# Edits to a minibinder against Salibacterium salarium thioredoxin

The target was thioredoxin from Salibacterium salarium.

Target sequence: MNEIDSDGFKNQSQGSTAVVFFYTPLCGTCKLAQQMMEHVEKIYDGFLFYKANINQVPDVAKKEKIESVPCLKLYKNGQVMETIYAFHSIPSLLKKLHPSLKQFIKTNK

Starting minibinder sequence: QKTIELDAKEVLELADAEYDGVGEAVVVKRGNKLFFASEEVNIIIEATFKENSSFVVRLGNYQFDVDVKDGKITVILTKLPHQ

Co-folded model of the target and the binder:
């Protein structure tokens, strides 16, 4: 997942579809959640997931109402489609994300 | 025990596949690759498949028995006894 700053967040969250993972460096549960999301990202070839350190983007964290980390937000056409604080399992994450991301599985071109 | 069949022909979207990977274990097909995930395990196993082949994937308490023939992928999902 690529690190994103405030300007990058504005550009990506207002585009077609974006997944942003919010974290802090000293968060133990964030490390595990990030590893899970890096595996999930590989399924959706040609689509990049982003990560944002909320200590580096406090304006974004406040505007997006990030209440705790780790937090994942799915954006589609400038709207929040999913907000995820519970990283229980990869199957549960896929259930929530796949309806919006399945269009990025390119198996014929 | 749950049996999942995936069409091995070209384009197959995850949600449109012949499987219902909800809750406990999931198989996602993308091209000639299968991605396996299960609850309680924080990794995905990727496998490349070929026509007329078979293989087994174990991921936590789940076993996926995969058979590929006649353009179809059959996945038998078994939840193993606690080990």

All structures and effects on binding described here were computed rather than measured.

## Candidate 1: Ala37Ile

Binder Ala37, in the fourth strand, rested against target Ile90 and Pro91. With isoleucine there, the modelled interface deteriorated sharply, and no reliable pose was found. The strand probably lay too close to the target helix to admit a branched side chain. The starting design remained the reference.

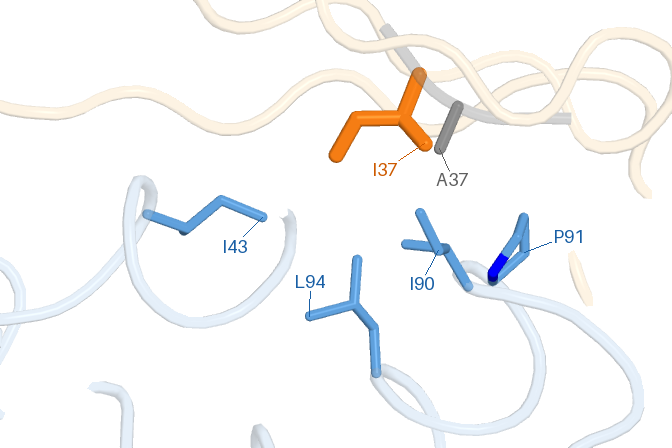
Ala37Ile near target Ile43, Ile90, Pro91 and Leu94, with the old side chain gray, the new one orange and target residues blue. Only one of the repeated predictions is pictured each time, with dashes for its possible hydrogen bonds; the discussion ignores those that don't recur across predictions.

## Candidate 2: Ala15Leu, Asp16Tyr and Asn42Gln

Binder Ala15 and Asp16, in the second strand, had no consistent target contact, while Asn42, in a loop, touched target Leu32 and Met36. The calculation strongly disfavored the combination and could not place the binder with confidence. A longer side chain at 42 may have fitted poorly, but the strand edits could also have been responsible.

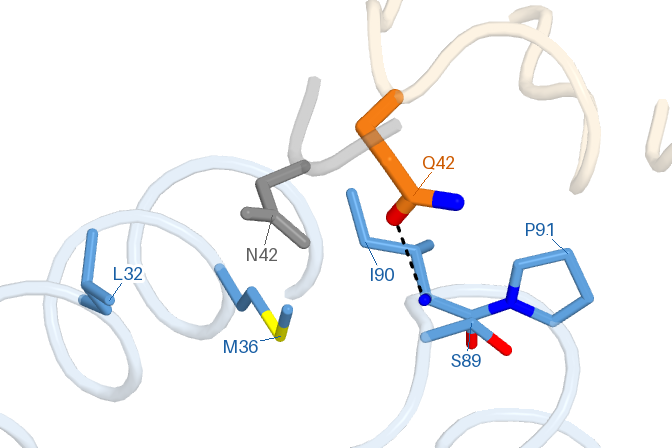
Asn42Gln with target Leu32, Met36, Ser89, Ile90 and Pro91.

## Candidate 3: Ile44Gln

Binder loop residue Ile44 packed against target His39, Val40, Ile43 and Ile90, and its backbone hydrogen-bonded to His39. Predicted affinity was far lower with glutamine, and the pose became uncertain. This largely nonpolar patch probably offered few hydrogen-bonding partners for a buried amide.

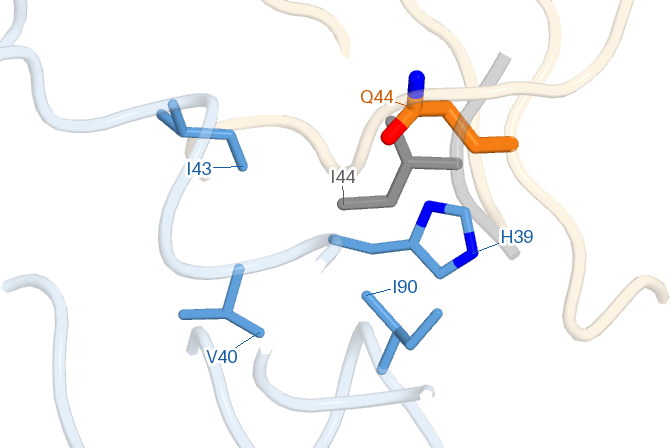
Ile44Gln with target His39, Val40, Ile43 and Ile90.

## Candidate 4: Ala25Glu, Glu39Lys and Ile44Arg

Binder Ala25, in the third strand, grazed target Pro91, and loop residue Glu39 grazed Ser89 and Pro91. Ile44 occupied the patch beside target His39. This candidate badly underperformed in silico, yielding no dependable complex. A charged arginine in the site that had rejected glutamine was a plausible cause, although it was not tested alone.

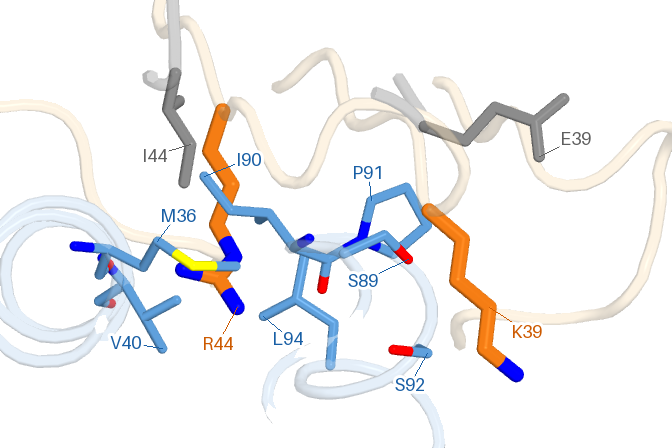
Ile44Arg and Glu39Lys, laid onto the reference pose, with target Met36, Val40, Ser89, Ile90, Pro91, Ser92 and Leu94.

## Candidate 5: Glu13Asp, Ala37Trp and Asn42Phe

Binder Glu13, in the second strand, lightly touched target Lys102; Ala37 met target Ile90 and Pro91, and Asn42 met Leu32 and Met36. Together the edits were predicted to destabilize the complex severely. No credible pose emerged. Tryptophan may have crowded position 37, as isoleucine seemed to, though the edits could not be separated.

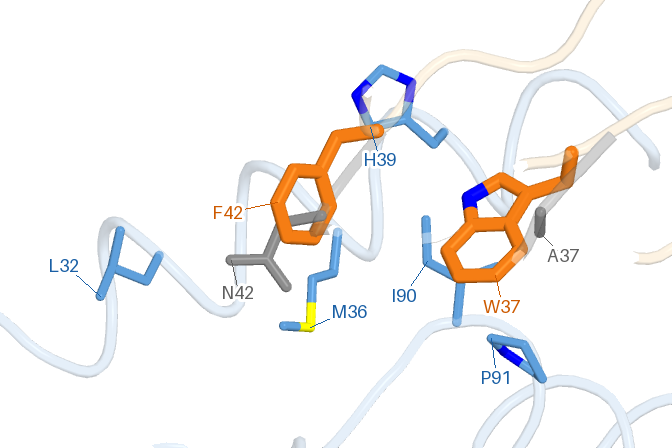
Asn42Phe and Ala37Trp with target Leu32, Met36, His39, Ile90 and Pro91.

## Candidate 6: Phe35Pro

Binder Phe35, in the fourth strand, lay against target Ile43. Proline was heavily disfavored by the calculation, which left the binder's placement unresolved. Besides removing the aromatic ring, proline eliminates a backbone hydrogen-bond donor and may have distorted the strand.

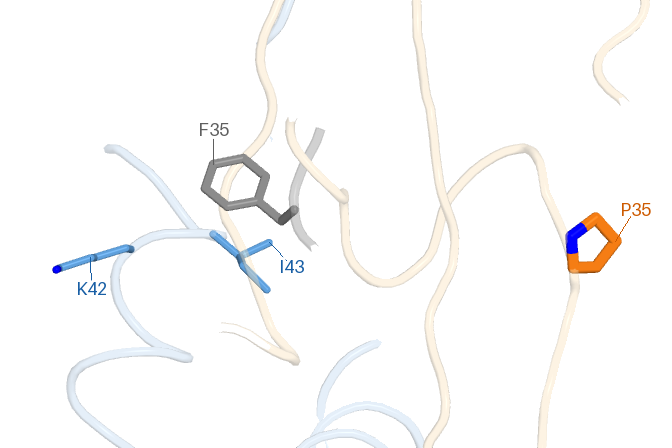
Phe35Pro, laid onto the reference pose, with target Lys42 and Ile43.

## Candidate 7: Glu13Arg, Leu14Lys and Glu39Gln

In the binder's second strand, Leu14 packed against target His98 and Glu13 brushed Lys102; Glu39 brushed target Ser89 and Pro91. The modelled interface deteriorated. Neither Arg13 nor Lys14 held a consistent contact, while Gln39 stayed marginal. Lost leucine packing and added positive charge near a lysine-rich target helix were both possible causes.

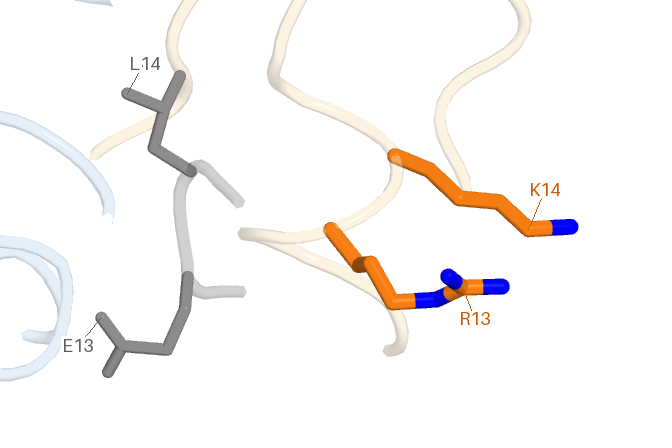
Leu14Lys and Glu13Arg, with the old binder laid onto the new pose and no target residue close enough to be drawn.

## Candidate 8: Phe35Leu

Leucine replaced the binder ring that contacted target Ile43. Predicted affinity fell. Leu35 still reached Ile43, but binder Leu14 lost target His98, and binder Arg30 lost target Ile105. These losses suggested that phenylalanine helped seat the whole sheet, a role that hydrophobicity alone did not fill.

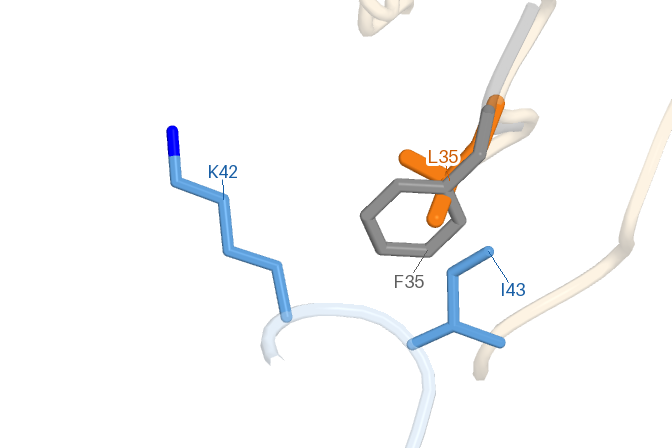
Phe35Leu with target Lys42 and Ile43.

## Candidate 9: Glu13Leu, Val26Phe and Phe35Leu

Binder Val26, in the third strand, sat on target Pro91, Glu13 just reached target Lys102, and Phe35 contacted target Ile43. The candidate performed far below the reference in silico and had no trustworthy pose. Since Phe35Leu alone had been less damaging, the other edits apparently added to the loss, perhaps through crowding by Phe26.

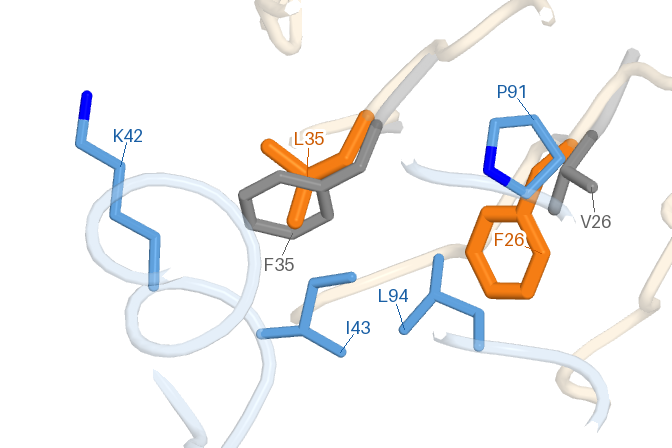
Val26Phe and Phe35Leu with target Lys42, Ile43, Pro91 and Leu94.

## Candidate 10: Phe35Tyr

This edit added a hydroxyl to the binder ring facing target Ile43. It was predicted to destabilize the complex. Tyr35 kept that contact, but the pose shifted, separating binder Leu14 from target His98 and binder Asn42 from target Leu32. The extra length or polarity may have been hard to accommodate in the original orientation.

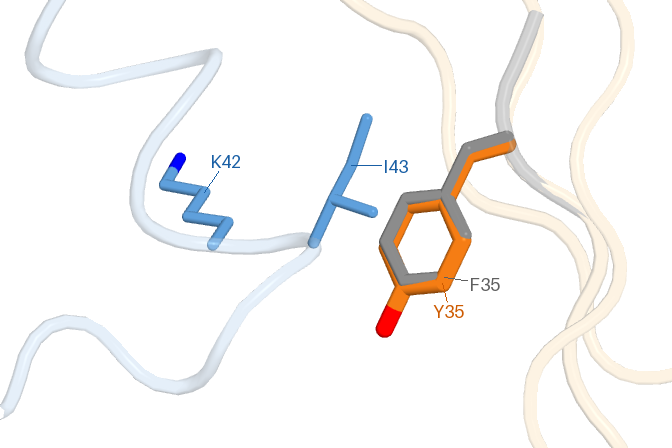
Phe35Tyr with target Lys42 and Ile43.

## Candidate 11: Val26Ala

Alanine shortened binder Val26, which packed against target Pro91. Predicted affinity was essentially unchanged. Ala26 only skimmed target Pro91 and Leu94, suggesting that the valine's packing contributed little. The edit was not retained.

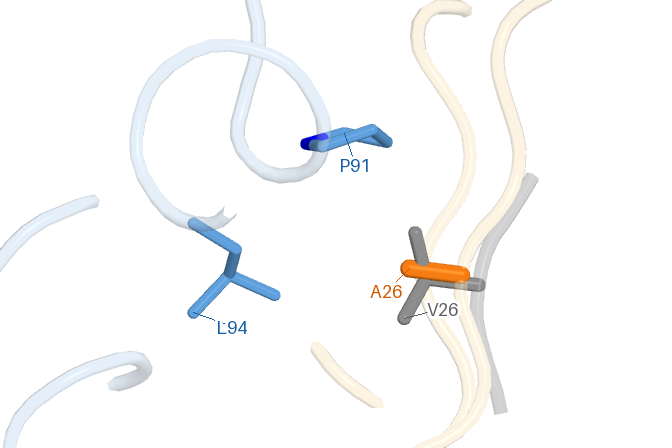
Val26Ala with target Pro91 and Leu94.

## Candidate 12: Ile43Glu

The binder's own Ile43, in the loop, contacted target His39. With glutamate there, the modelled interface improved, and this candidate became the reference.

Glu43 still packed against His39. Binder Leu12 gained target Tyr44 and binder Ile44 gained target Lys42, while binder Arg30 lost target Ile105 and binder Asn42 lost target Leu32. Glutamate may have suited a partly exposed site beside a histidine, but no new salt bridge appeared at this position, and the contacts did not clearly explain the gain.

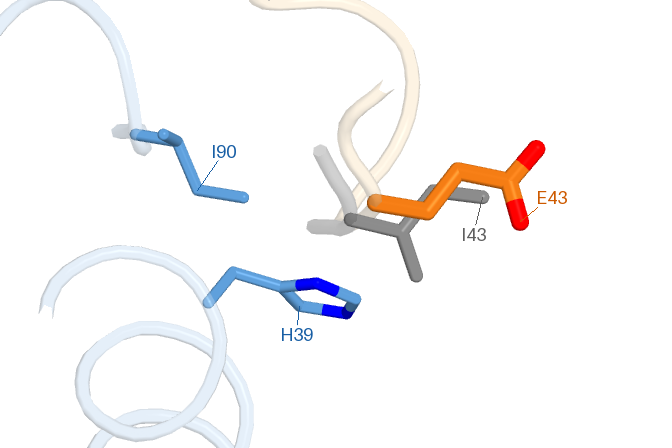
Binder Ile43Glu with target His39 and Ile90.

## Candidate 13: Leu14Pro, Phe35Tyr and Ile44Ala

In the new reference, binder Leu14 packed against target Leu94 and His98, with a backbone hydrogen bond to His98. Phe35 met target Ile43, and Ile44 met target His39, Lys42, Ile43 and Ile90. The calculation disfavored the three edits by a wide margin.

Pro14 scarcely reached His98, Tyr35 stayed on Ile43, and Ala44 touched only His39, to which its backbone hydrogen-bonded. Proline probably disrupted the second strand, compounding the penalty already seen for Tyr35. The effect of Ala44 could not be distinguished.

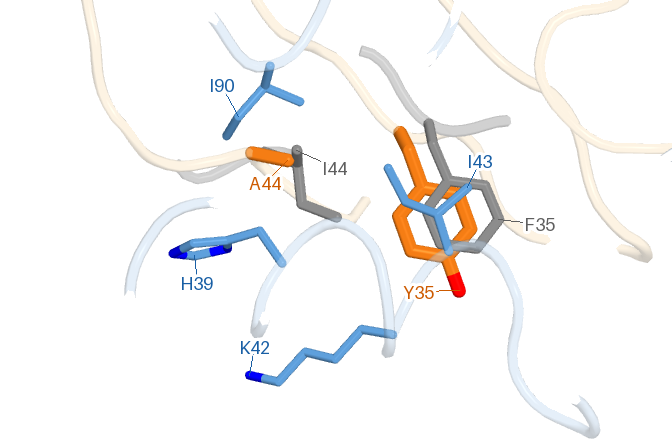
Ile44Ala and Phe35Tyr with target His39, Lys42, Ile43 and Ile90.

## Candidate 14: Glu13Gly, Leu14Phe and Phe35Ile

Binder Glu13 grazed target His98, Leu14 engaged target Leu94 and His98, and Phe35 covered target Ile43. Predicted affinity was lower for this combination.

Gly13 had no steady contact, Phe14 lay on Leu94 and Lys95 instead of His98, and Ile35 kept Ile43. Binder Arg30 regained target Ile105, but binder Leu12 lost target Tyr44 and Lys102, and binder Ile44 lost target Ile43. Exchanging large and smaller side chains across the sheet may have altered its seating.

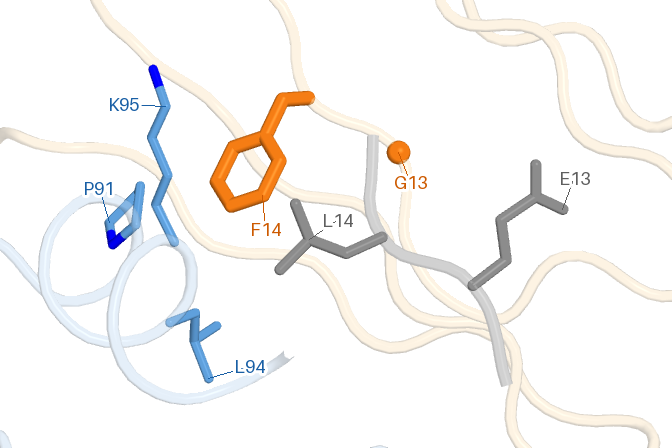
Leu14Phe and Glu13Gly, with the old binder laid onto the new pose, near target Pro91, Leu94 and Lys95.

## Candidate 15: Ser38Ala

Binder Ser38, in the fourth strand, made only glancing contact with target Pro91. The alanine variant matched the reference in silico. Ala38 was equally peripheral, although binder Ile44 lost target Lys42. The hydroxyl appeared dispensable, and the edit was not carried forward.

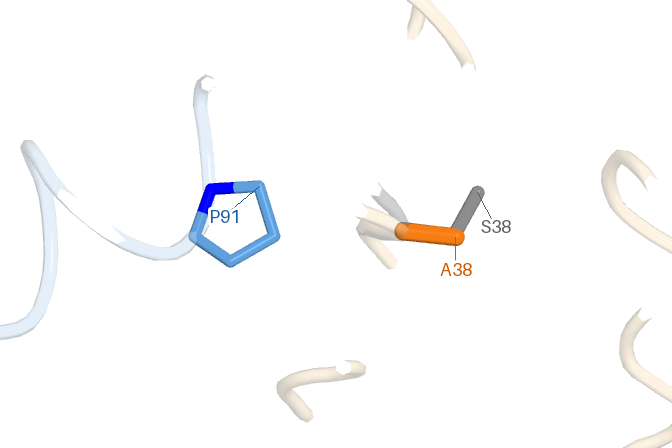
Ser38Ala with target Pro91.

## Candidate 16: Ala37Leu, Val41Arg and Glu43Arg

Binder Ala37 rested on target Ile90 and Pro91; in the loop, Val41 brushed target Ile90 and Glu43 contacted target His39. A large destabilization was predicted, with no well-defined pose. This agreed with the other enlargements of Ala37, although the arginines, including the charge reversal at 43, could have contributed.

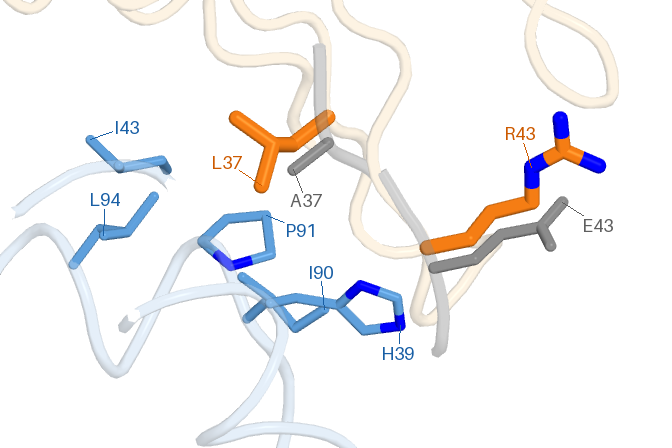
Ala37Leu and Glu43Arg with target His39, Ile43, Ile90, Pro91 and Leu94.

## Candidate 17: Leu12Phe, Asp16Ser and Phe35Val

Binder Leu12, in the second strand, nestled among target Tyr44, His98, Lys102 and Ile105. Asp16 formed a salt bridge with target Lys95, and Phe35 met target Ile43. The candidate underperformed in silico.

Phe12 kept the leucine's partners and added target Ile43, which Val35 also touched, and binder Asn42 gained packing and a hydrogen bond with target Gln35. However, Ser16 lost the salt bridge, and binder Ile44 lost target Ile43. The missing charge pair and the smaller residue at 35 may have outweighed the new contacts.

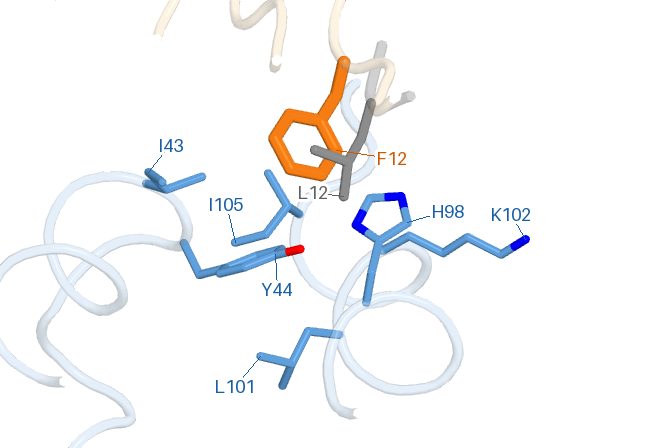
Leu12Phe with target Ile43, Tyr44, His98, Leu101, Lys102 and Ile105.

## Candidate 18: Tyr19Leu, Asn42Pro and Ile44Ala

Binder Tyr19, in the second strand, had no regular target contact. Asn42 touched target Met36 and made a backbone hydrogen bond to His39, while Ile44 packed against target His39, Lys42, Ile43 and Ile90. The calculation favored this candidate, which became the reference with all three edits.

Leu19 remained out of contact. Pro42 packed against Leu32 and Met36, Ala44 touched His39 and now supplied the backbone hydrogen bond, and binder Glu39 gained target Ser89. Proline may have stiffened the loop while presenting a nonpolar ring to the target helix. No edit was isolated, but the result showed that a large side chain at 44 was not essential in the model.

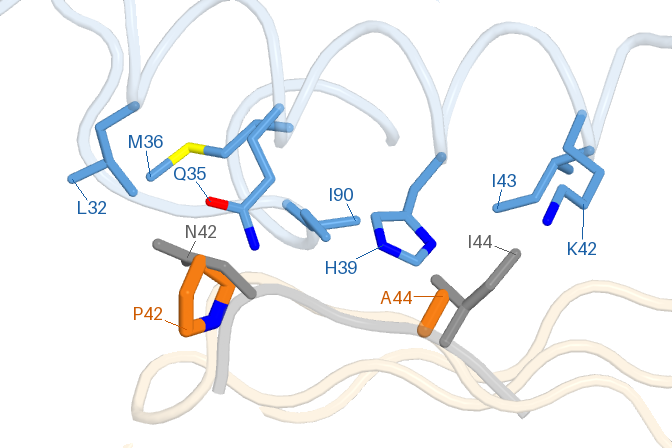
Ile44Ala and Asn42Pro with target Leu32, Gln35, Met36, His39, Lys42, Ile43 and Ile90.

## Candidate 19: Leu14Glu

Binder Leu14 packed against target Leu94 and His98. Glutamate made the modelled interface deteriorate markedly, and the reference was kept.

Glu14 retained His98 but not Leu94. Binder Leu12 lost target Tyr44 and binder Val26 lost target Lys95, although binder Arg30 gained target Ile105 and binder Pro42 gained target Gln35. A carboxylate was probably costly to bury where leucine had covered a nonpolar surface.

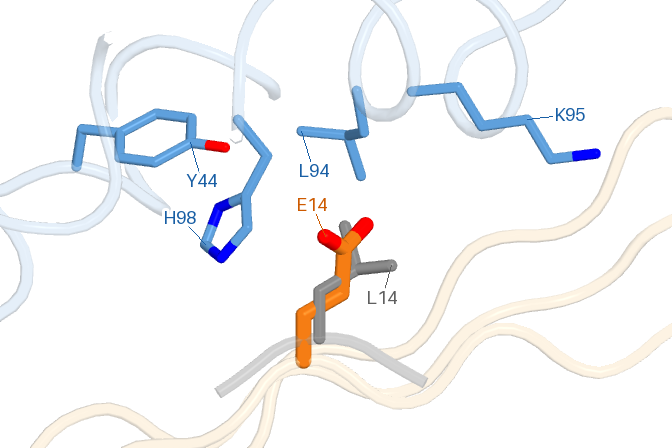
Leu14Glu with target Tyr44, Leu94, Lys95 and His98.

## Overall result

The best design was candidate 18, carrying Tyr19Leu, Asn42Pro, Ile43Glu and Ile44Ala. It far outperformed the starting design in silico and had a confidently predicted interface.

Final sequence: QKTIELDAKEVLELADAELDGVGEAVVVKRGNKLFFASEEVPEAIEATFKENSSFVVRLGNYQFDVDVKDGKITVILTKLPHQ

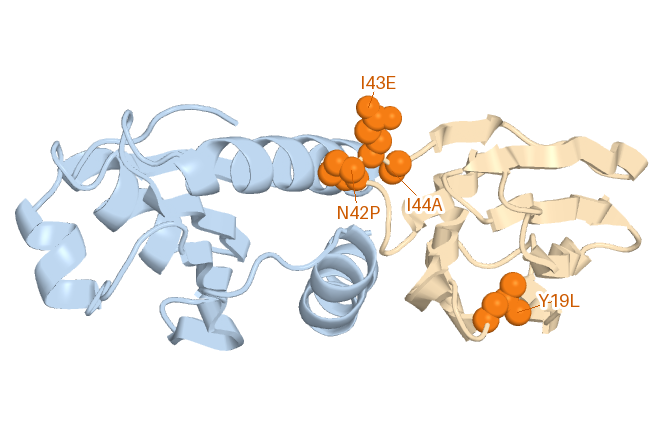
The whole final complex, with the target pale blue, the binder pale orange and side chains that differ from the start as orange spheres.

## What the predictions favored

The predictions favored a binder sheet with closely fitted nonpolar side chains against the target helices. The best-supported positions were Ala37 on target Ile90 and Pro91, Phe35 on target Ile43, and Leu14 on target Leu94 and His98. Every candidate that changed one of them had lower predicted affinity, and single edits supported each. Binder Leu12 extended this surface toward target Tyr44 and Ile105, and Val28 added packing on target Ile43. Val26 tolerated alanine, as did Ser38.

Around this core, binder Asp16 and Glu24 formed salt bridges with target Lys95, and Arg30 hydrogen-bonded to the backbone of target Ile43 and Asp45. None of these was tested alone.

In the loop, the calculation preferred glutamate to isoleucine at binder position 43, beside target His39. It also favored Pro42 against target Leu32 and Met36 together with Ala44, whose backbone bonded to His39, though only as a set with Leu19.

The predictions argued against enlarging binder position 37, replacing the phenylalanine at 35, placing charge at 14, introducing long polar side chains at 44, and putting proline in the contacting strands.